# Reshaping a nanobody against ribosomal protein eL18

The target is the archaeal large ribosomal subunit protein eL18.

Target sequence: MAPKRIDRKSNAHLQSLVGSLKQAARENEAPVWKAVAGRLESPAQTWPSINISRLERHAEAKATVVVPGKLLGAGAISKPLTVGAFSFSAAAREKVEAAGGSCLSLPEMLEAHPKGAGVRLMG

Starting nanobody, numbered sequentially rather than by an antibody scheme: QVQLQESGGGLVQAGGSLRLSCAASGHTGSIFRMGWFRQAPGKEREFVGAISIFISKRSYADSVKDRFTISRDNAKNTVYLEMNNLKPEDTAVYYCAATLGYVRNPKDEGNYDYWGQGTQVTVSS

Structure prediction before any mutation:
């Protein structure tokens, strides 16, 4: 069964975010933001949900990572990362911050890194 | 819908200080930037300064750099314009404005979606 489109009212906030990512991608020549926008345009059921264990396996300390979906709290993380995501479970946020990292919303990540330099897409 | 309310304007002597406030209410979660503009009689409205809501990055017009400071109180959804060493040429109606969504150029008034009614600042010599 094909995923459903995001409903119109919840979509208003999402549409604003997608528009902002696309505008930043054009104005700053930042393909990572176009990629994030493209992932968020698909139905929310298809968005990645990744656990912090995947961050520990694949990201080096002090890396900047963006997840176009949800970060979940299964596993452990021992290194400081800057992580942007559409949403974070409470456990994921706690564990990332306890390891010396930061959890940023997608608007926060976009404004902190408008050119997307060094931002790694995961998921 | 977002509503912006300025306060704190008034009459002040040259060299004095004044603090303006802009309280945002309504659906404020999508505000990326709040800015201050001013319009003197017979002149076009001009940029004064702005602050990114998400990362607290500030920018200022050259004419007010080092004299004006923007700060904010996240708990109150309020942005302040602290004006020091005021000059008669600072006399204007000051407007608070807000952008929804990403904006590369904070100085372009056309990028701001919501505006307050303005507050008068008069600097006497």
């Amino acid at each position: 069964m094909a995923p459903k489109r995001i409903d119109r009212k919840s979509n208003a906030h999402l549409q604003s975010l997608v528009g902002s990512l696309k505008q930043a991608a054009r104005e700053n020549e930042a393909p990572v933001w176009k990629a994030v926008a493209g992932r968020l345009e698909s139905p929310a059921q298809t968005w990645p949900s990744i656990n912090i264990s995947r961050l520990e396996r694949h990201a080096e300390a002090k890396a900047t990572v963006v997840v176009p979906g949800k970060l979940l709290g299964a596993g452990a993380i021992s290194k400081p990362l800057t992580v942007g995501a559409f949403s974070f479970s409470a456990a994921a946020r706690e564990k990332v911050e306890a390891a010396g990292g930061s959890c940023l919303s997608l608007p926060e990540m976009l404004e902190a890194h408008p050119k997307g330099a060094g931002v790694r897409l995961m998921g | 819908q977002v509503q912006l309310q300025e306060s704190g304007g008034g009459l002040v002597q040259a060299g004095g200080s004044l603090r303006l406030s802009c309280a945002a209410s309504g659906h404020t979660g999508s505000i990326f930037r709040m800015g201050w503009f001013r319009q003197a009689p017979g002149k076009e409205r001009e940029f004064v300064g702005a602050i990114s809501i998400f990362i607290s990055k500030r920018s200022y017009a050259d004419s007010v750099k080092d004299r004006f400071t923007i700060s904010r109180d996240n708990a109150k959804n309020t942005v302040y314009l602290e004006m020091n060493n005021l000059k008669p040429e600072d006399t204007a109606v000051y407007y608070c404005a807000a952008t929804l969504g990403y904006v590369r150029n904070p100085k372009d008034e056309g990028n701001y979606d919501y505006w307050g009614q303005g507050t008068q600042v008069t600097v006497s010599s």

Every structure and binding outcome here is computed, not measured in an experiment.

## Round 1: F32Y and G101R

Does the F32Y/G101R variant enhance binding over the starting nanobody, our reference?

Prediction: No, it greatly reduces modelled binding.

In the reference, binder Phe32 in CDR1 rests against target Ser20, Pro107 and Glu111, while Gly101 in CDR3 grazes target Ser16 and Ser20. With an added hydroxyl and a long, charged side chain, the variant cannot be placed reliably. Either replacement could be responsible.

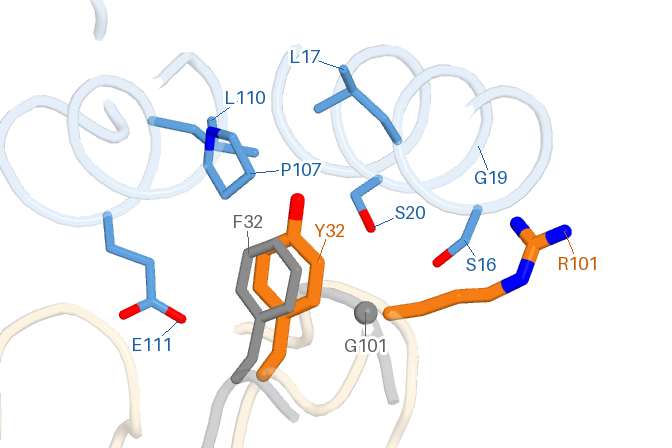
F32Y and G101R near target Ser20 and Glu111, with old side chains gray, new ones orange and target residues blue. The close-ups each come from a single predicted structure, whose polar contacts are dashed; the text counts only contacts that most of the models share.

## Round 2: S52N, R58T and Y102W

Does S52N/R58T/Y102W show enhanced affinity over the reference?

Prediction: No, expected affinity is greatly diminished.

Binder Ser52 in CDR2 hydrogen-bonds to target Glu111, while nearby Arg58 has no steady contact. Binder Tyr102 in CDR3 lies against target Ser20, Ala24, Leu110 and Pro114 and hydrogen-bonds to Asn28. The variant yields no dependable complex to show which change matters.

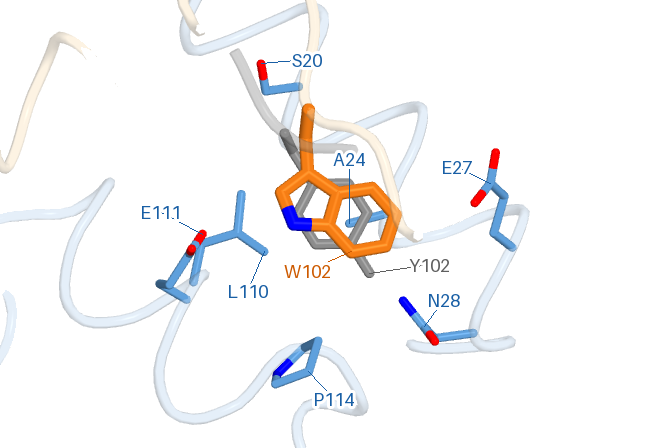
Y102W near target Ala24, Asn28 and Pro114.

## Round 3: F54Q and Y102M

What do F54Q and Y102M do to complex formation?

Prediction: It is strongly disfavoured.

Binder Phe54 in CDR2 covers target Pro107 and Glu108. Both its ring and that of binder Tyr102 give way to flexible chains, and the binding position becomes uncertain, perhaps because flat packing surfaces are lost.

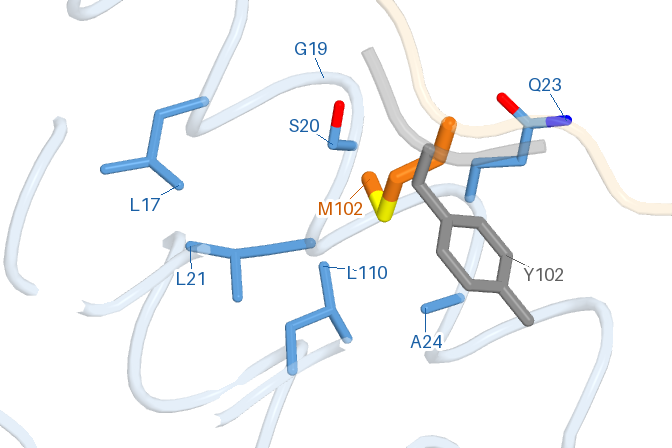
Y102M, laid onto the reference pose, near target Ser20, Ala24 and Leu110.

## Round 4: I53W, F54D and Y102R

How does binding shift, if at all, with I53W, F54D and Y102R?

Prediction: Computed binding shifts sharply downward.

Binder Ile53 has no lasting target contact. The other replacements put charges where rings sat, and no convincing complex emerges. Binder Asp54 might be repelled by target Glu108, though its effect is not isolated.

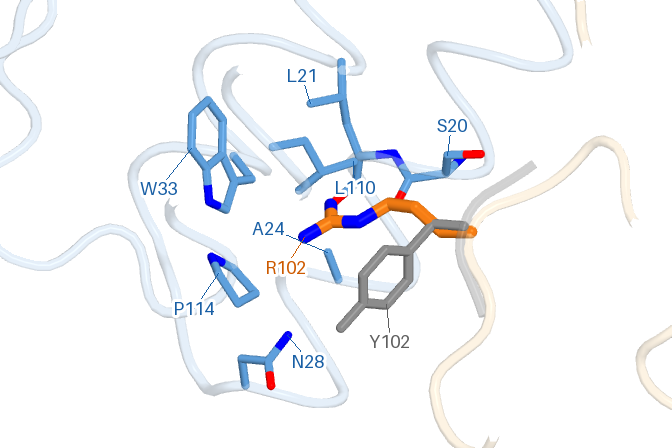
Y102R, laid onto the reference pose, near target Ala24, Leu110 and Pro114.

## Round 5: S52H, I55E and Y102K

Does S52H/I55E/Y102K enhance binding?

Prediction: No, modelled binding falls steeply.

Binder Ser52 and Ile55 both meet target Glu111, so a glutamate at 55 could bring like charges together. Lysine also removes the ring at binder position 102. The variant's placement is too uncertain to test either explanation.

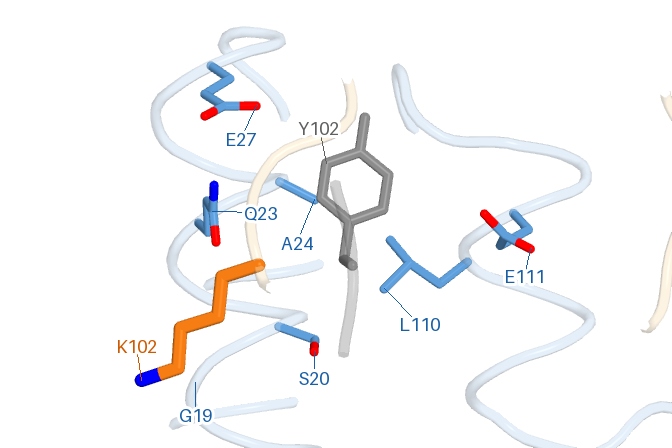
Y102K, laid onto the reference pose, near target Ser20, Ala24 and Glu27.

## Round 6: F54M

Does F54M alone show enhanced affinity?

Prediction: No, expected affinity is much diminished.

Methionine keeps binder position 54 hydrophobic, yet the nanobody no longer docks reliably. The surface around target Pro107 seems to need the shape of phenylalanine as well as its nonpolar character.

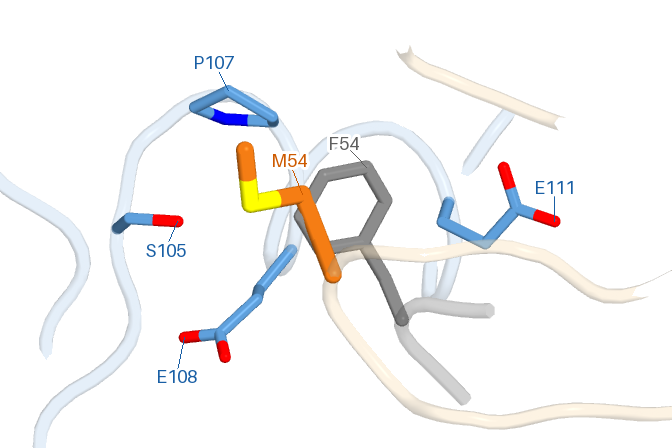
F54M beside target Pro107 and Glu108.

## Round 7: G29A

What does G29A do to complex formation?

Prediction: It leaves it essentially unaffected.

Binder Gly29 in CDR1 only brushes target His13, as does alanine. The extra methyl group apparently fits without contributing. The starting nanobody remains the reference.

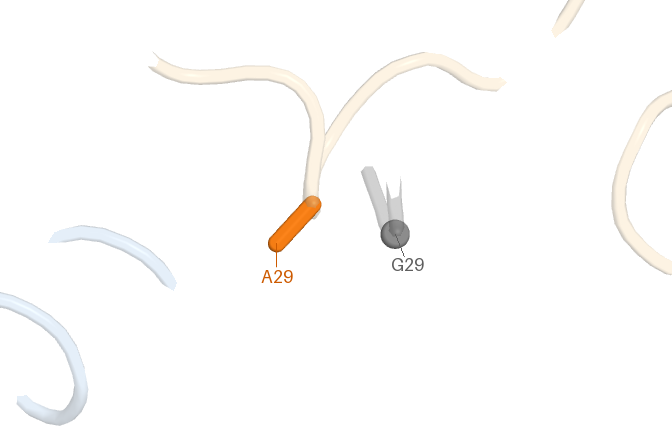
G29A, with no target residue close enough to be drawn.

## Round 8: G101V and Y102W

Can you tell how binding shifts, if at all, with G101V and Y102W?

Prediction: Computed binding shifts upward, and this variant becomes the reference.

Binder Val101 settles against target Gly19 and Ser20, where glycine offered little. Trp102 keeps tyrosine's packing partners and its backbone hydrogen bond to target Ser20, loses the bond to Asn28, and reaches Gln23 and Glu27. Broader coverage of this helix plausibly explains the gain, though neither replacement is isolated.

Elsewhere, binder Ser30 gains hydrogen bonds to target Ala12 and Ser16, binder Phe54 trades target Glu108 for His13, and binder Phe32 leaves target Glu111.

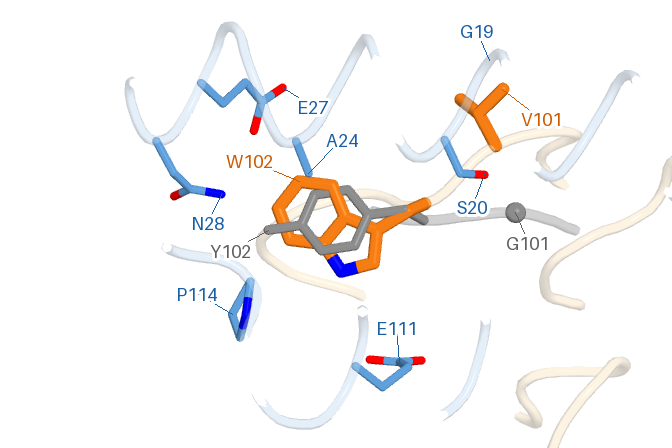
G101V and Y102W near target Gly19, Ser20, Ala24 and Glu27.

## Round 9: F32L and R104I

Does F32L/R104I enhance binding?

Prediction: No, it severely reduces modelled binding.

Binder Phe32 touches target Ser20, and Arg104 in CDR3 forms a salt bridge with target Glu27. Leucine lacks the ring and isoleucine the charge. Either loss might explain why no clear docking position remains.

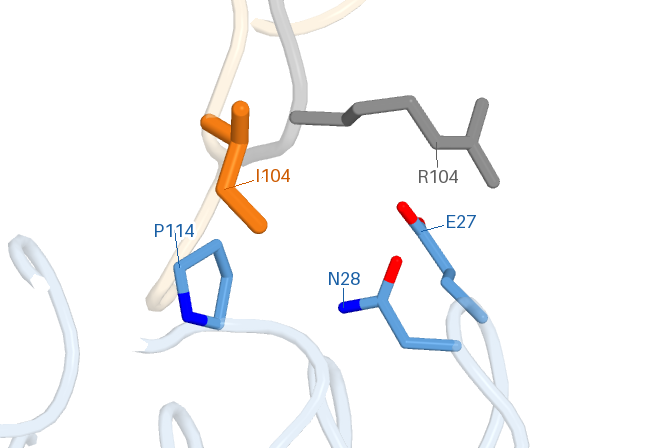
R104I, laid onto the reference pose, near target Glu27 and Asn28.

## Round 10: S52N

Does S52N show enhanced affinity over the reference?

Prediction: Yes, expected affinity is greatly enhanced, and Asn52 is carried forward.

In the current reference, binder Ser52 scarcely reaches target Glu111. The longer asparagine hydrogen-bonds to it, probably through an amide well suited to a carboxylate. S52N and Y102W both appear in round 2, so that loss may reflect R58T or the absence of Val101.

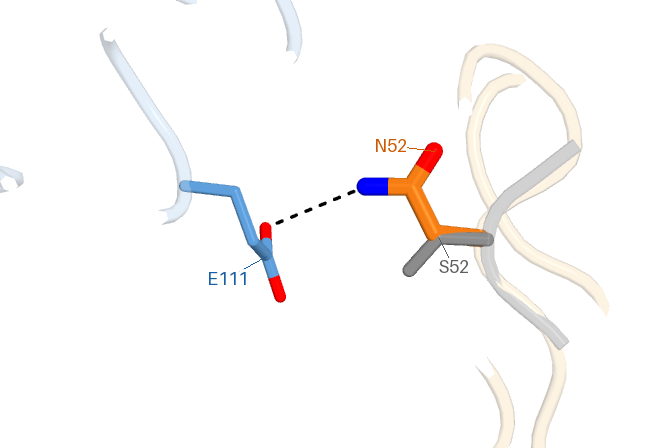
S52N beside target Glu111.

## Round 11: G110S

What should G110S do to complex formation?

Prediction: It leaves it about the same.

Neither glycine nor serine at binder position 110 in CDR3 makes steady contact with the target. The reference keeps its glycine.

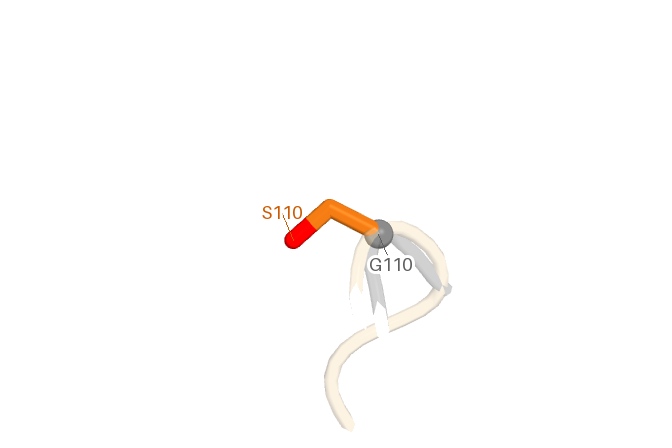
G110S, with no target residue near enough to be drawn.

## Round 12: G29D

How does binding shift, if at all, with G29D?

Prediction: Computed binding shifts far downward.

The backbone of binder Gly29 now hydrogen-bonds to target His13. Aspartate loses that bond and leans against target Lys9, without forming a salt bridge. Since alanine is tolerated in round 7, the greater size or the charge may displace the loop.

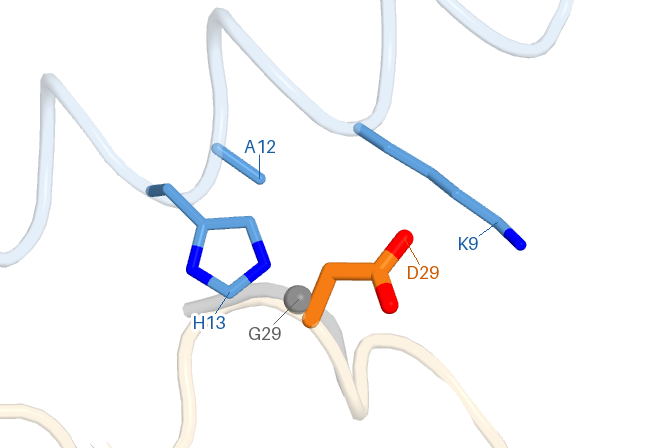
G29D near target Lys9, Ala12 and His13.

## Round 13: F32Y, I53L and G110S

Does F32Y/I53L/G110S enhance binding?

Prediction: Yes, modelled binding improves, and all three replacements join the reference.

Where binder Phe32 rests on target Ser20, Tyr32 hydrogen-bonds to target Glu111. Binder positions 53 and 110 lack steady contacts before and after, so the new hydroxyl is the likeliest contributor, though unproven. The loss in round 1 may therefore stem from G101R or the different surrounding sequence.

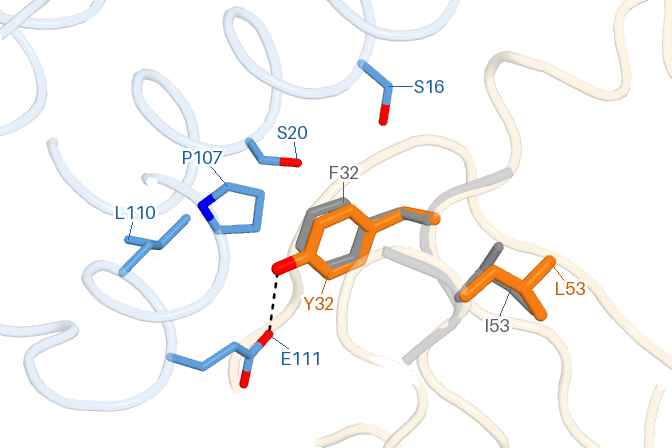
F32Y and I53L, with target Ser20, Pro107 and Glu111.

## Round 14: G29V and W102L

Does G29V/W102L show enhanced affinity?

Prediction: No, expected affinity is sharply diminished.

Binder Gly29 skims target Ala12 and His13, while binder Trp102 spans from target Ser20 across to Pro114. Branched valine may crowd the first site, and leucine may underfill the second. No trustworthy complex is available to separate these possibilities.

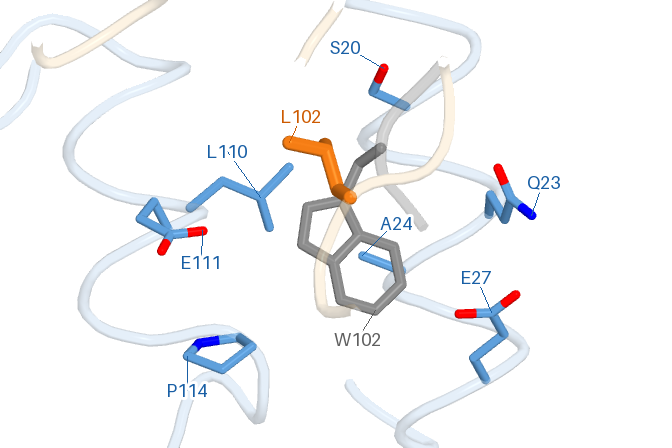
W102L near target Ser20, Ala24, Leu110 and Pro114.

## Round 15: V101Q

What does V101Q do to complex formation?

Prediction: It is heavily disfavoured.

Binder Val101 sits close against the target helix at Gly19 and Ser20. With glutamine, the nanobody finds no well-defined position. A helical glycine leaves a shallow patch that probably suits a compact, nonpolar group better than a long, polar one.

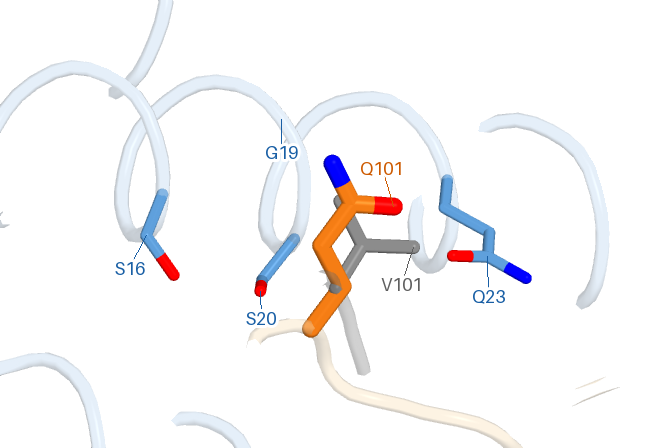
V101Q near target Gly19 and Ser20.

## Round 16: F54W and W102Y

Can you tell how binding shifts, if at all, with F54W and W102Y?

Prediction: Computed binding shifts steeply downward, so the reference stands.

Binder Trp54 keeps target His13, Ser16 and Pro107 and adds Leu17. Binder Tyr102 regains the bond to target Asn28 and touches Glu111, but gives up Glu27 and Pro114. Binder Arg104 loses its salt bridge to target Glu27 and its bond to Asn28, while gaining a backbone hydrogen bond to Glu27. The losses may outweigh the additions, but neither replacement can be singled out.

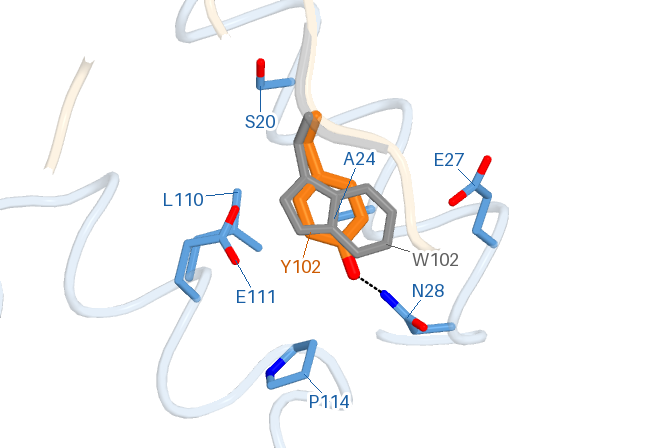
W102Y near target Glu27, Asn28 and Pro114.

## What this target wants

The best design carries F32Y, S52N, I53L, G101V, Y102W and G110S, and is predicted to bind far better than the start.

Its sequence: QVQLQESGGGLVQAGGSLRLSCAASGHTGSIYRMGWFRQAPGKEREFVGAINLFISKRSYADSVKDRFTISRDNAKNTVYLEMNNLKPEDTAVYYCAATLVWVRNPKDESNYDYWGQGTQVTVSS

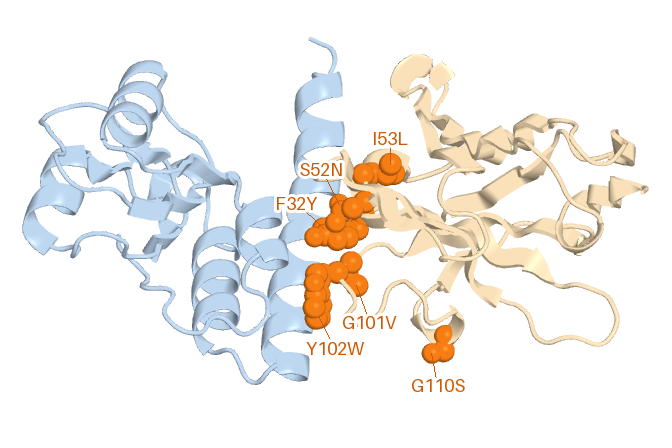
The final complex, with the target pale blue, the binder pale orange and side chains changed from the start as orange spheres.

The predictions favour surrounding target Glu111 with hydrogen-bond donors and positive charge, supplied by binder Tyr32, Asn52 and Arg33, with nonpolar Ile55 alongside. Asn52 has the clearest individual support.

For packing, they favour compact Val101 against target Gly19 and Ser20, broad Trp102 between target Ala24, Leu110 and Pro114, and Phe54 across target His13, Ser16 and Pro107. Binder Arg104 pairs with target Glu27, while the backbones of binder Ser30 and Leu100 bond to target Ser16.

They disfavour methionine at binder position 54, glutamine at 101 and aspartate at 29. Every variant lacking an aromatic ring at 102 also fares far worse, although each carries other replacements too.